# Tuning a minibinder against a Methylobacterium DUF6894 protein

Our target was a DUF6894 domain-containing protein from Methylobacterium.

Target sequence: MCHTPCYLTDTDDGRIFVPGNPVSGFDCPRKARAAADRALGSMTTEVLPGGERHVLRAIVRDEADQVIYEAAVTFAGEWKIPIAA

Starting minibinder: SSYRKELSKEELDEIAEENPAAREFLEENGDKITRVIAEYDDDELVLELYDGGYKIIITPDGAFQFRL

Co-folded model of the target and the binder:
């Protein structure tokens, strides 16, 4: 159960935004940030890029729904040879 | 200084006896969980739970999840 102050870590893989669950939020913004950073790491192993560019995001919100931290990982691939359709 | 271990249901239940966050989550969602991996990093236990649609990560400080 999340007590005041309560910080939530949300994730977005470009398809689906998943809000943090208030029941299991964090009581410190640094803990919520650490969770956001870990979430991005885990998403890079679990979520396949959708094309040559894909952005994964995690954000931290406080109880007033104010975003206080945002981090992103960008996949950017580029063919260095001609590729026919 | 770290290692990962897939847990049996019995091992997860034993951990839940001493981990209130895991216990609370399992009471509400345990029948949906298809795979559990424990990560031991120095003195910290992190649980990674899979339910077919989401990966849920439970840390000593709180939990978060994302869509698979």
């Amino acid at each position: 159960m999340c007590h005041t102050p309560c910080y939530l870590t949300d994730t977005d893989d470009g398809r689906i935004f998943v809000p943090g669950n208030p029941v299991s939020g964090f009581d410190c913004p640094r803990k919520a940030r650490a969770a956001a950073d870990r979430a991005l790491g885990s998403m890079t192993t679990e979520v396949l890029p959708g094309g040559e560019r894909h952005v994964l995001r995690a954000i931290v919100r406080d109880e007033a729904d104010q975003v206080i931290y945002e981090a992103a990982v960008t996949f950017a691939g580029e063919w260095k040879i001609p590729i026919a359709a | 200084s770290s290692y990962r271990k897939e847990l049996s249901k019995e091992e997860l239940d034993e951990i839940a006896e001493e981990n209130p966050a895991a216990r609370e989550f399992l009471e509400e969602n345990g029948d949906k969980i298809t795979r559990v991996i424990a990560e031991y990093d120095d003195d910290e236990l992190v649980l990674e739970l899979y339910d077919g649609g989401y990966k849920i990560i439970i840390t000593p400080d709180g939990a978060f999840q994302f869509r698979l």

Nothing here was measured at the bench: every structure and every change in binding was a computer prediction.

## 1. Y54Q and R67G

We begin with binder residues Y54 and R67, which rested against the target's V18 and I16, respectively. With glutamine and glycine in their places, predicted affinity decreased sharply. The mutant could not be placed reliably on the target. Lost nonpolar packing was a plausible cause, although glycine may also have loosened strand 5.

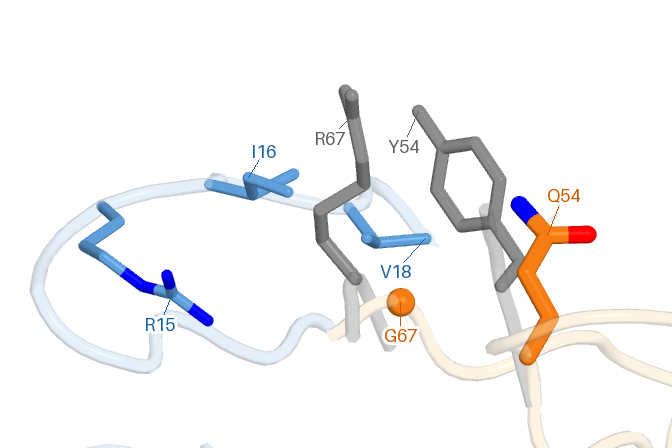
Y54Q and R67G near target R15, I16 and V18, with old side chains gray, new ones orange and target residues blue. Throughout, dashed lines are the polar contacts of just the one model drawn; the text follows the consensus of the predictions, so the two can differ.

## 2. F64A

On binder strand 5, F64 leaned on A35, R38 and A39 of a target helix. What happened without its ring? The mutant scored above the starting design and became the current lead. A64 touched target T9, while binder D41 gained a salt bridge to target R38 and binder I57 met target A39. The bulky ring may have been holding the two surfaces apart.

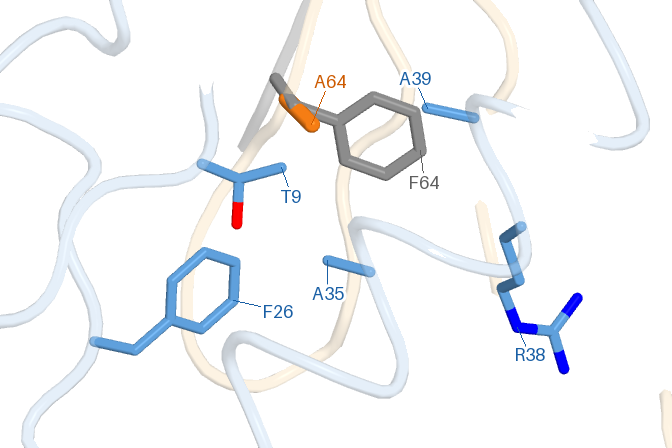
F64A among target T9, F26, A35, R38 and A39.

## 3. A63S and Q65M

On the same strand, A63 shared a backbone hydrogen bond with target S24, and Q65 bonded through its backbone to target T11 while touching V18. Changing both was predicted to be severely damaging. No dependable binding mode emerged. Both new residues retained their backbone groups, so I would suspect the fit of the side chains.

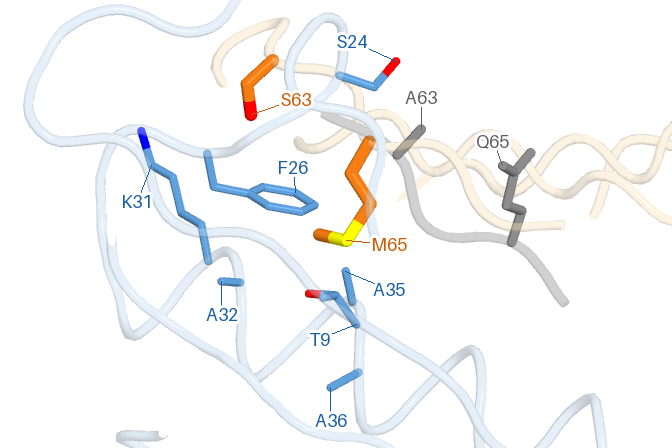
A63S and Q65M overlaid on the lead's pose, near target T9, S24, F26 and A35.

## 4. F25Y and A63P

Binder F25, in helix 2, had no regular target contact, whereas A63 paired with target S24. This mutant scored below the current lead, and its placement was uncertain. Proline lacks an amide hydrogen and suits strands poorly, but its effect could not be separated from the tyrosine's.

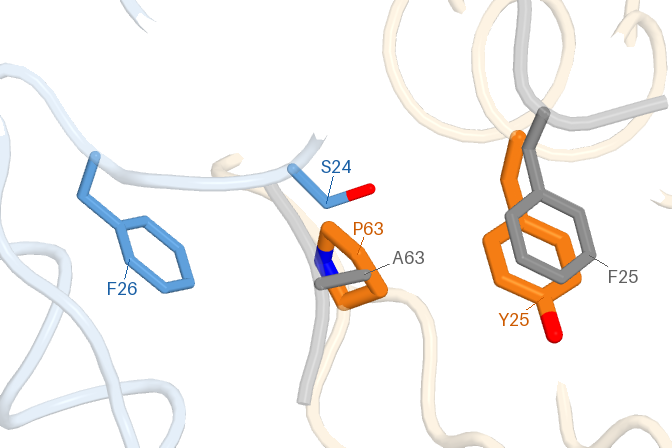
F25Y and A63P with target S24 and F26.

## 5. Y54R and Q65L

Binder Y54 and Q65, on neighboring strands, both touched target V18. Predicted affinity decreased steeply when they were replaced, and no convincing complex formed. Perhaps the packing around that valine was disturbed; either substitution could have been responsible.

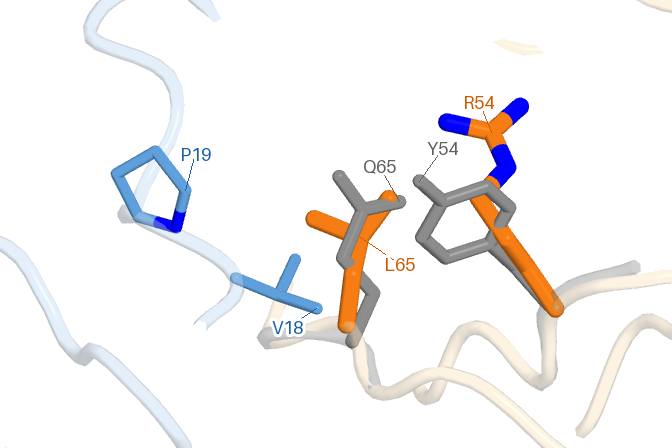
Y54R and Q65L beside target V18 and P19.

## 6. E24R and E28R

Now consider two charge reversals in binder helix 2. E24 lay against target M1 and hydrogen-bonded to its backbone, while E28 grazed target V23. The pair was predicted to be advantageous and was kept. R24 bonded to the backbone of V23, R28 packed against that valine, and binder R67 gained a backbone hydrogen bond to target R15. Arginine's longer reach may have suited the target loop.

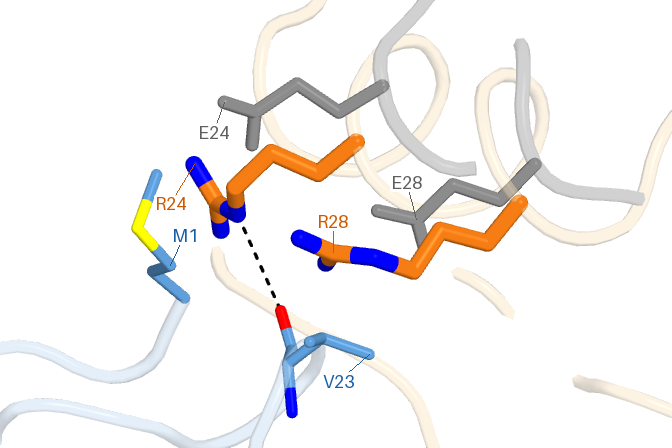
E24R and E28R with target M1 and V23.

## 7. E27A

E27, in the same helix, had no lasting partner on the target. Alanine was predicted to be tolerated, with essentially no change, and the current lead stayed. A27 found no partner either. The bond from binder R67 to target R15 disappeared, apparently at little cost.

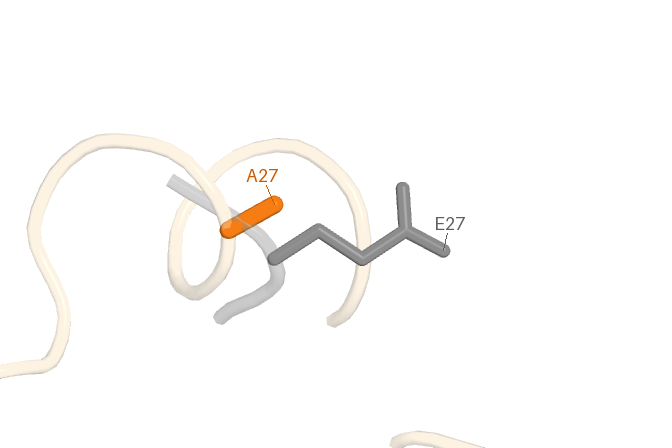
E27A, with no target residue near enough to draw.

## 8. A63I

Here A63, the backbone partner of target S24, changed alone. The mutant scored far below the current lead and had no trustworthy pose. Taken with the serine and proline mutants, this suggested little room for more than alanine's methyl group.

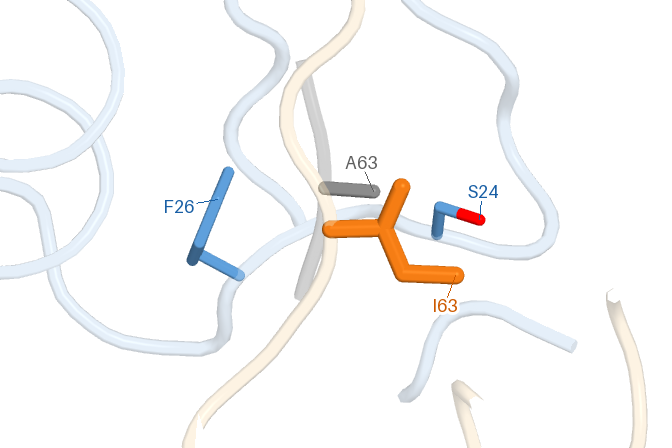
A63I overlaid on the lead's pose, beside target S24 and F26.

## 9. K55I and A63Q

K55, on binder strand 4, hydrogen-bonded to target S42 and lay against E46 in a salt bridge; binder A63 held target S24. These substitutions were predicted to be highly damaging, leaving the docking unresolved. Isoleucine could not supply lysine's polar contacts, and glutamine probably crowded position 63.

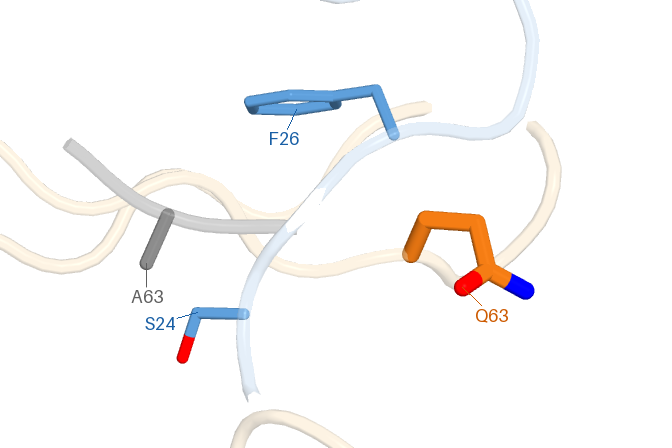
A63Q overlaid on the lead's pose, beside target S24 and F26.

## 10. R28F and K55N

Binder R28 rested on target V23, and binder K55 reached target S42 and E46. Predicted affinity decreased greatly, with no clear placement for the binder. Short, neutral asparagine could not keep the salt bridge, though R28F may have contributed too.

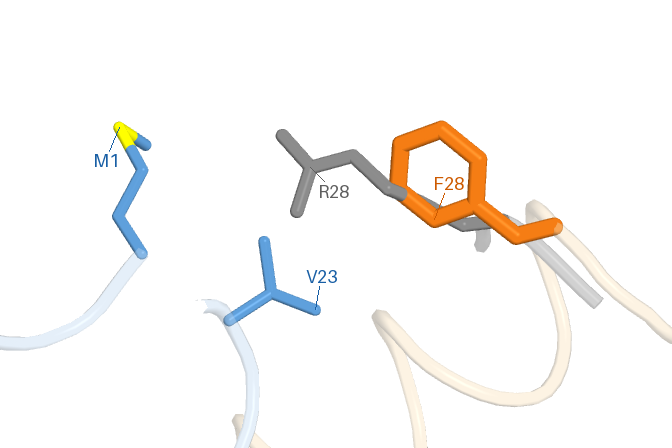
R28F overlaid on the lead's pose, near target M1 and V23.

## 11. A64V and F66K

Back on strand 5, A64 touched target T9, and F66 nestled among target T11, S42, M43, E46 and V47. The result scored far below the current lead, without a credible pose. Lysine would have brought charge into a partly nonpolar pocket, and valine may have restored crowding at position 64.

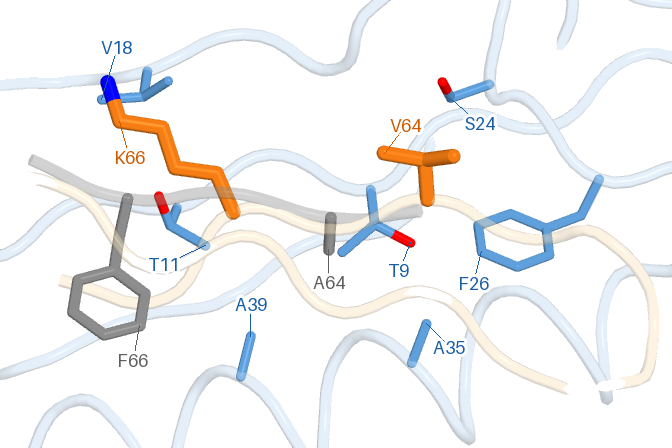
A64V and F66K overlaid on the lead's pose, near target T9, T11, A35 and A39.

## 12. A21V and V36T

Neither A21, in binder helix 2, nor V36, in strand 2, touched the target consistently. Predicted affinity increased, making this mutant the current lead. The new residues also lacked stable contacts, and binder R24 lost its bond to target V23, so the contacts did not explain the gain.

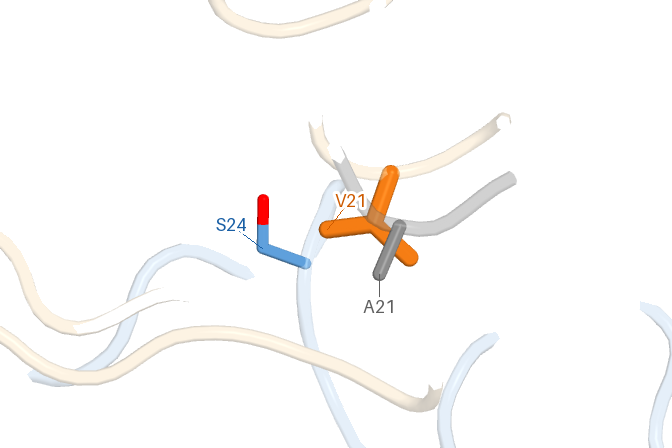
A21V with target S24.

## 13. E27A and D51A

E27A returned alongside a substitution at D51, in binder strand 3; neither acid had a regular target partner. The combination scored above the current lead and replaced it. Neither alanine engaged the target, and binder Q65 lost its packing against target V18, leaving no obvious explanation. Since E27A alone had been neutral, D51A seemed the likelier contributor, although the background had changed.

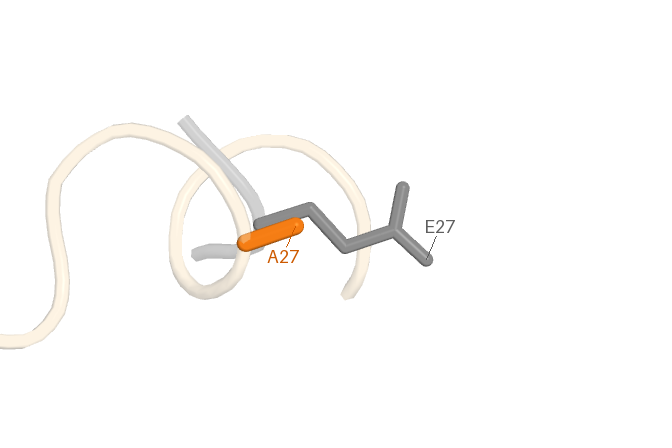
E27A, with no target residue within drawing distance.

## 14. D61E

In a binder loop, D61 lay against target F26 and K31, forming a salt bridge with the lysine. What did one extra methylene do? It was predicted to be damaging. E61 still touched both residues but lost the salt bridge, suggesting that length mattered as well as charge.

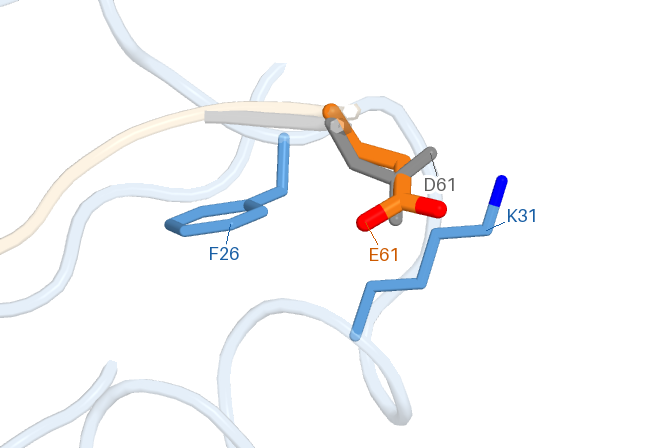
D61E beside target F26 and K31.

## 15. G62Y and F66L

G62, on binder strand 5, skimmed target S24, G25 and F26, while binder F66 filled the pocket by target M43. Predicted affinity decreased markedly. The binder adopted another pose, with Y62 just brushing target N21 and L66 grazing target I16. Added bulk at 62, a poorly filled pocket, or both may have displaced it.

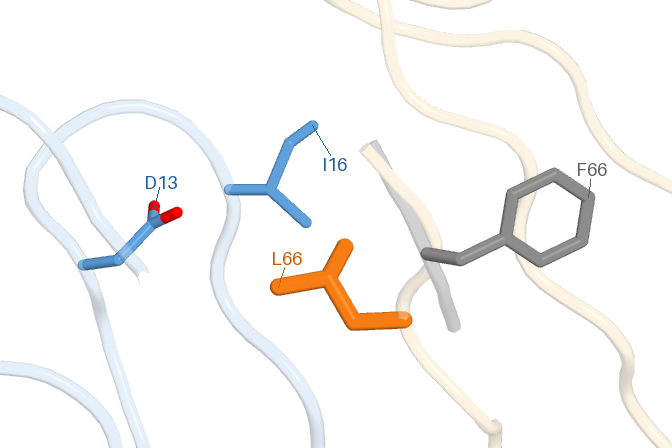
F66L near target D13 and I16, with the earlier binder superimposed on the mutant.

## 16. F66A and L68D

This time the pocket residue F66 changed with the binder's terminal L68, which touched target E46 and bonded through its backbone to target R15. The mutant scored far below the current lead. It docked differently, with neither new residue holding a contact. Alanine probably left the pocket empty, and aspartate may have repelled E46.

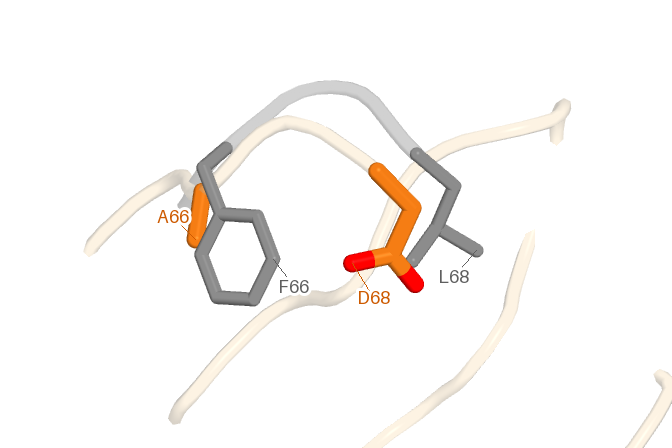
F66A and L68D with the earlier binder superimposed and no target residue close enough to draw.

## 17. F66M and L68W

Again the sites were F66, in its pocket, and L68, by target R15 and E46, but both stayed hydrophobic. The pair was predicted to be strongly damaging. M66 touched target T11, A39, S42 and M43, but missed E46 and V47. Binder W68 lay on target E46, while binder K55 lost its packing there. Methionine may have been a poor stand-in for the ring, or tryptophan may have nudged the lysine.

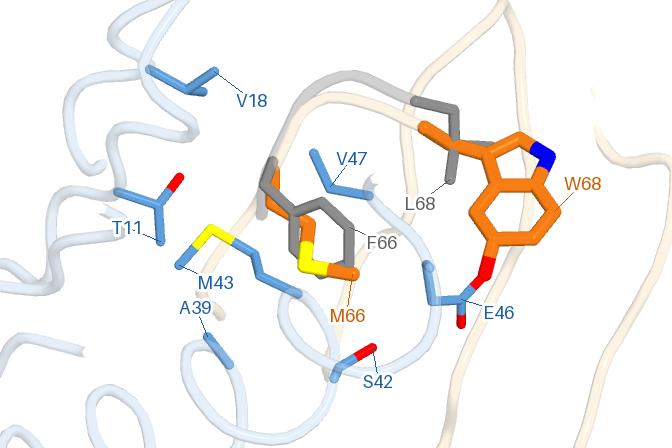
F66M and L68W among target T11, S42, M43, E46 and V47.

## 18. F66L and L68R

Binder F66 and L68, which both contacted target E46, became leucine and arginine. A large decrease in predicted affinity followed. In the altered pose, L66 only brushed target I16 and R68 found no stable partner. Loss of the aromatic anchor was again a reasonable suspect.

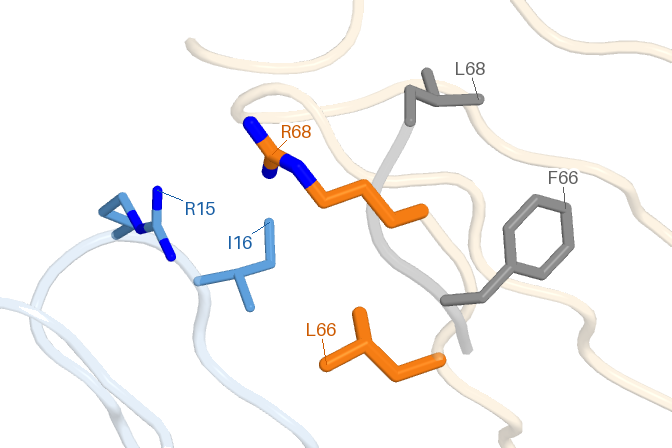
F66L and L68R near target R15 and I16, with the earlier binder superimposed.

## 19. E44Q and G62V

E44, on binder strand 3, formed a salt bridge with target R38, and binder G62 skimmed the target loop from S24 to F26. This mutant scored far below the current lead and could not be docked with confidence. Neutralizing the acid, crowding the loop, or both could have accounted for that.

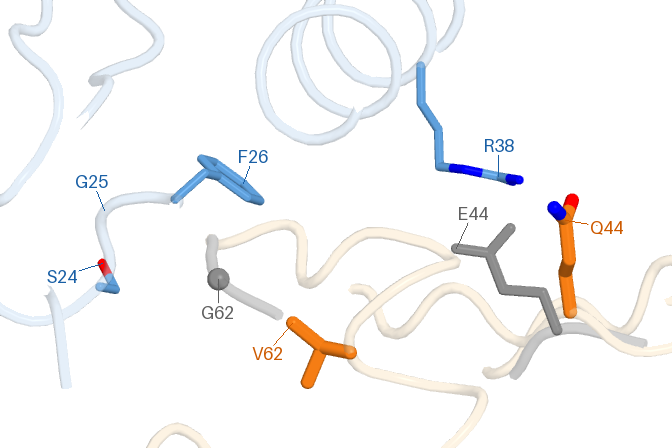
E44Q and G62V overlaid on the lead's pose, near target S24, G25, F26 and R38.

## What the predictions favored

The best design was mutant 13, which scored far above the start and carried A21V, E24R, E27A, E28R, V36T, D51A and F64A.

Final sequence: SSYRKELSKEELDEIAEENPVARRFLARNGDKITRTIAEYDDDELVLELYAGGYKIIITPDGAAQFRL

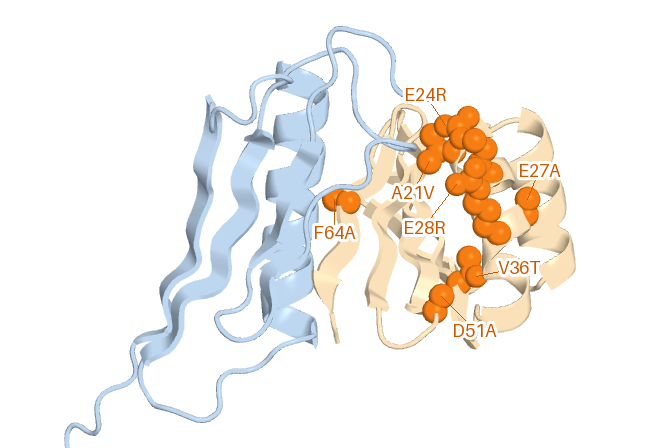
The final complex, with the target pale blue, the binder pale orange and side chains that differ from the start as orange spheres.

So what should you take away? The predictions favored a binder strand and tail held by backbone hydrogen bonds, from A63, Q65, R67 and L68 to target S24, T11 and R15. They preferred small residues at binder positions 62 to 64, then phenylalanine at 66 against target M43 and V47. Single substitutions supported the alanines at 63 and 64; G62 and F66 changed only alongside other residues.

Around that strand, the favored design matched charges: binder E39, D41 and E44 faced target R38, binder D61 met target K31, and binder K55, with a hydrogen bond from Y50, held target E46. Binder Y54 and I57 covered target V18 and A39, and the arginines at 24 and 28 helped as a pair. The predictions argued against adding bulk at 62 to 64, lengthening D61, or giving up the lysine at 55 or the ring at 66.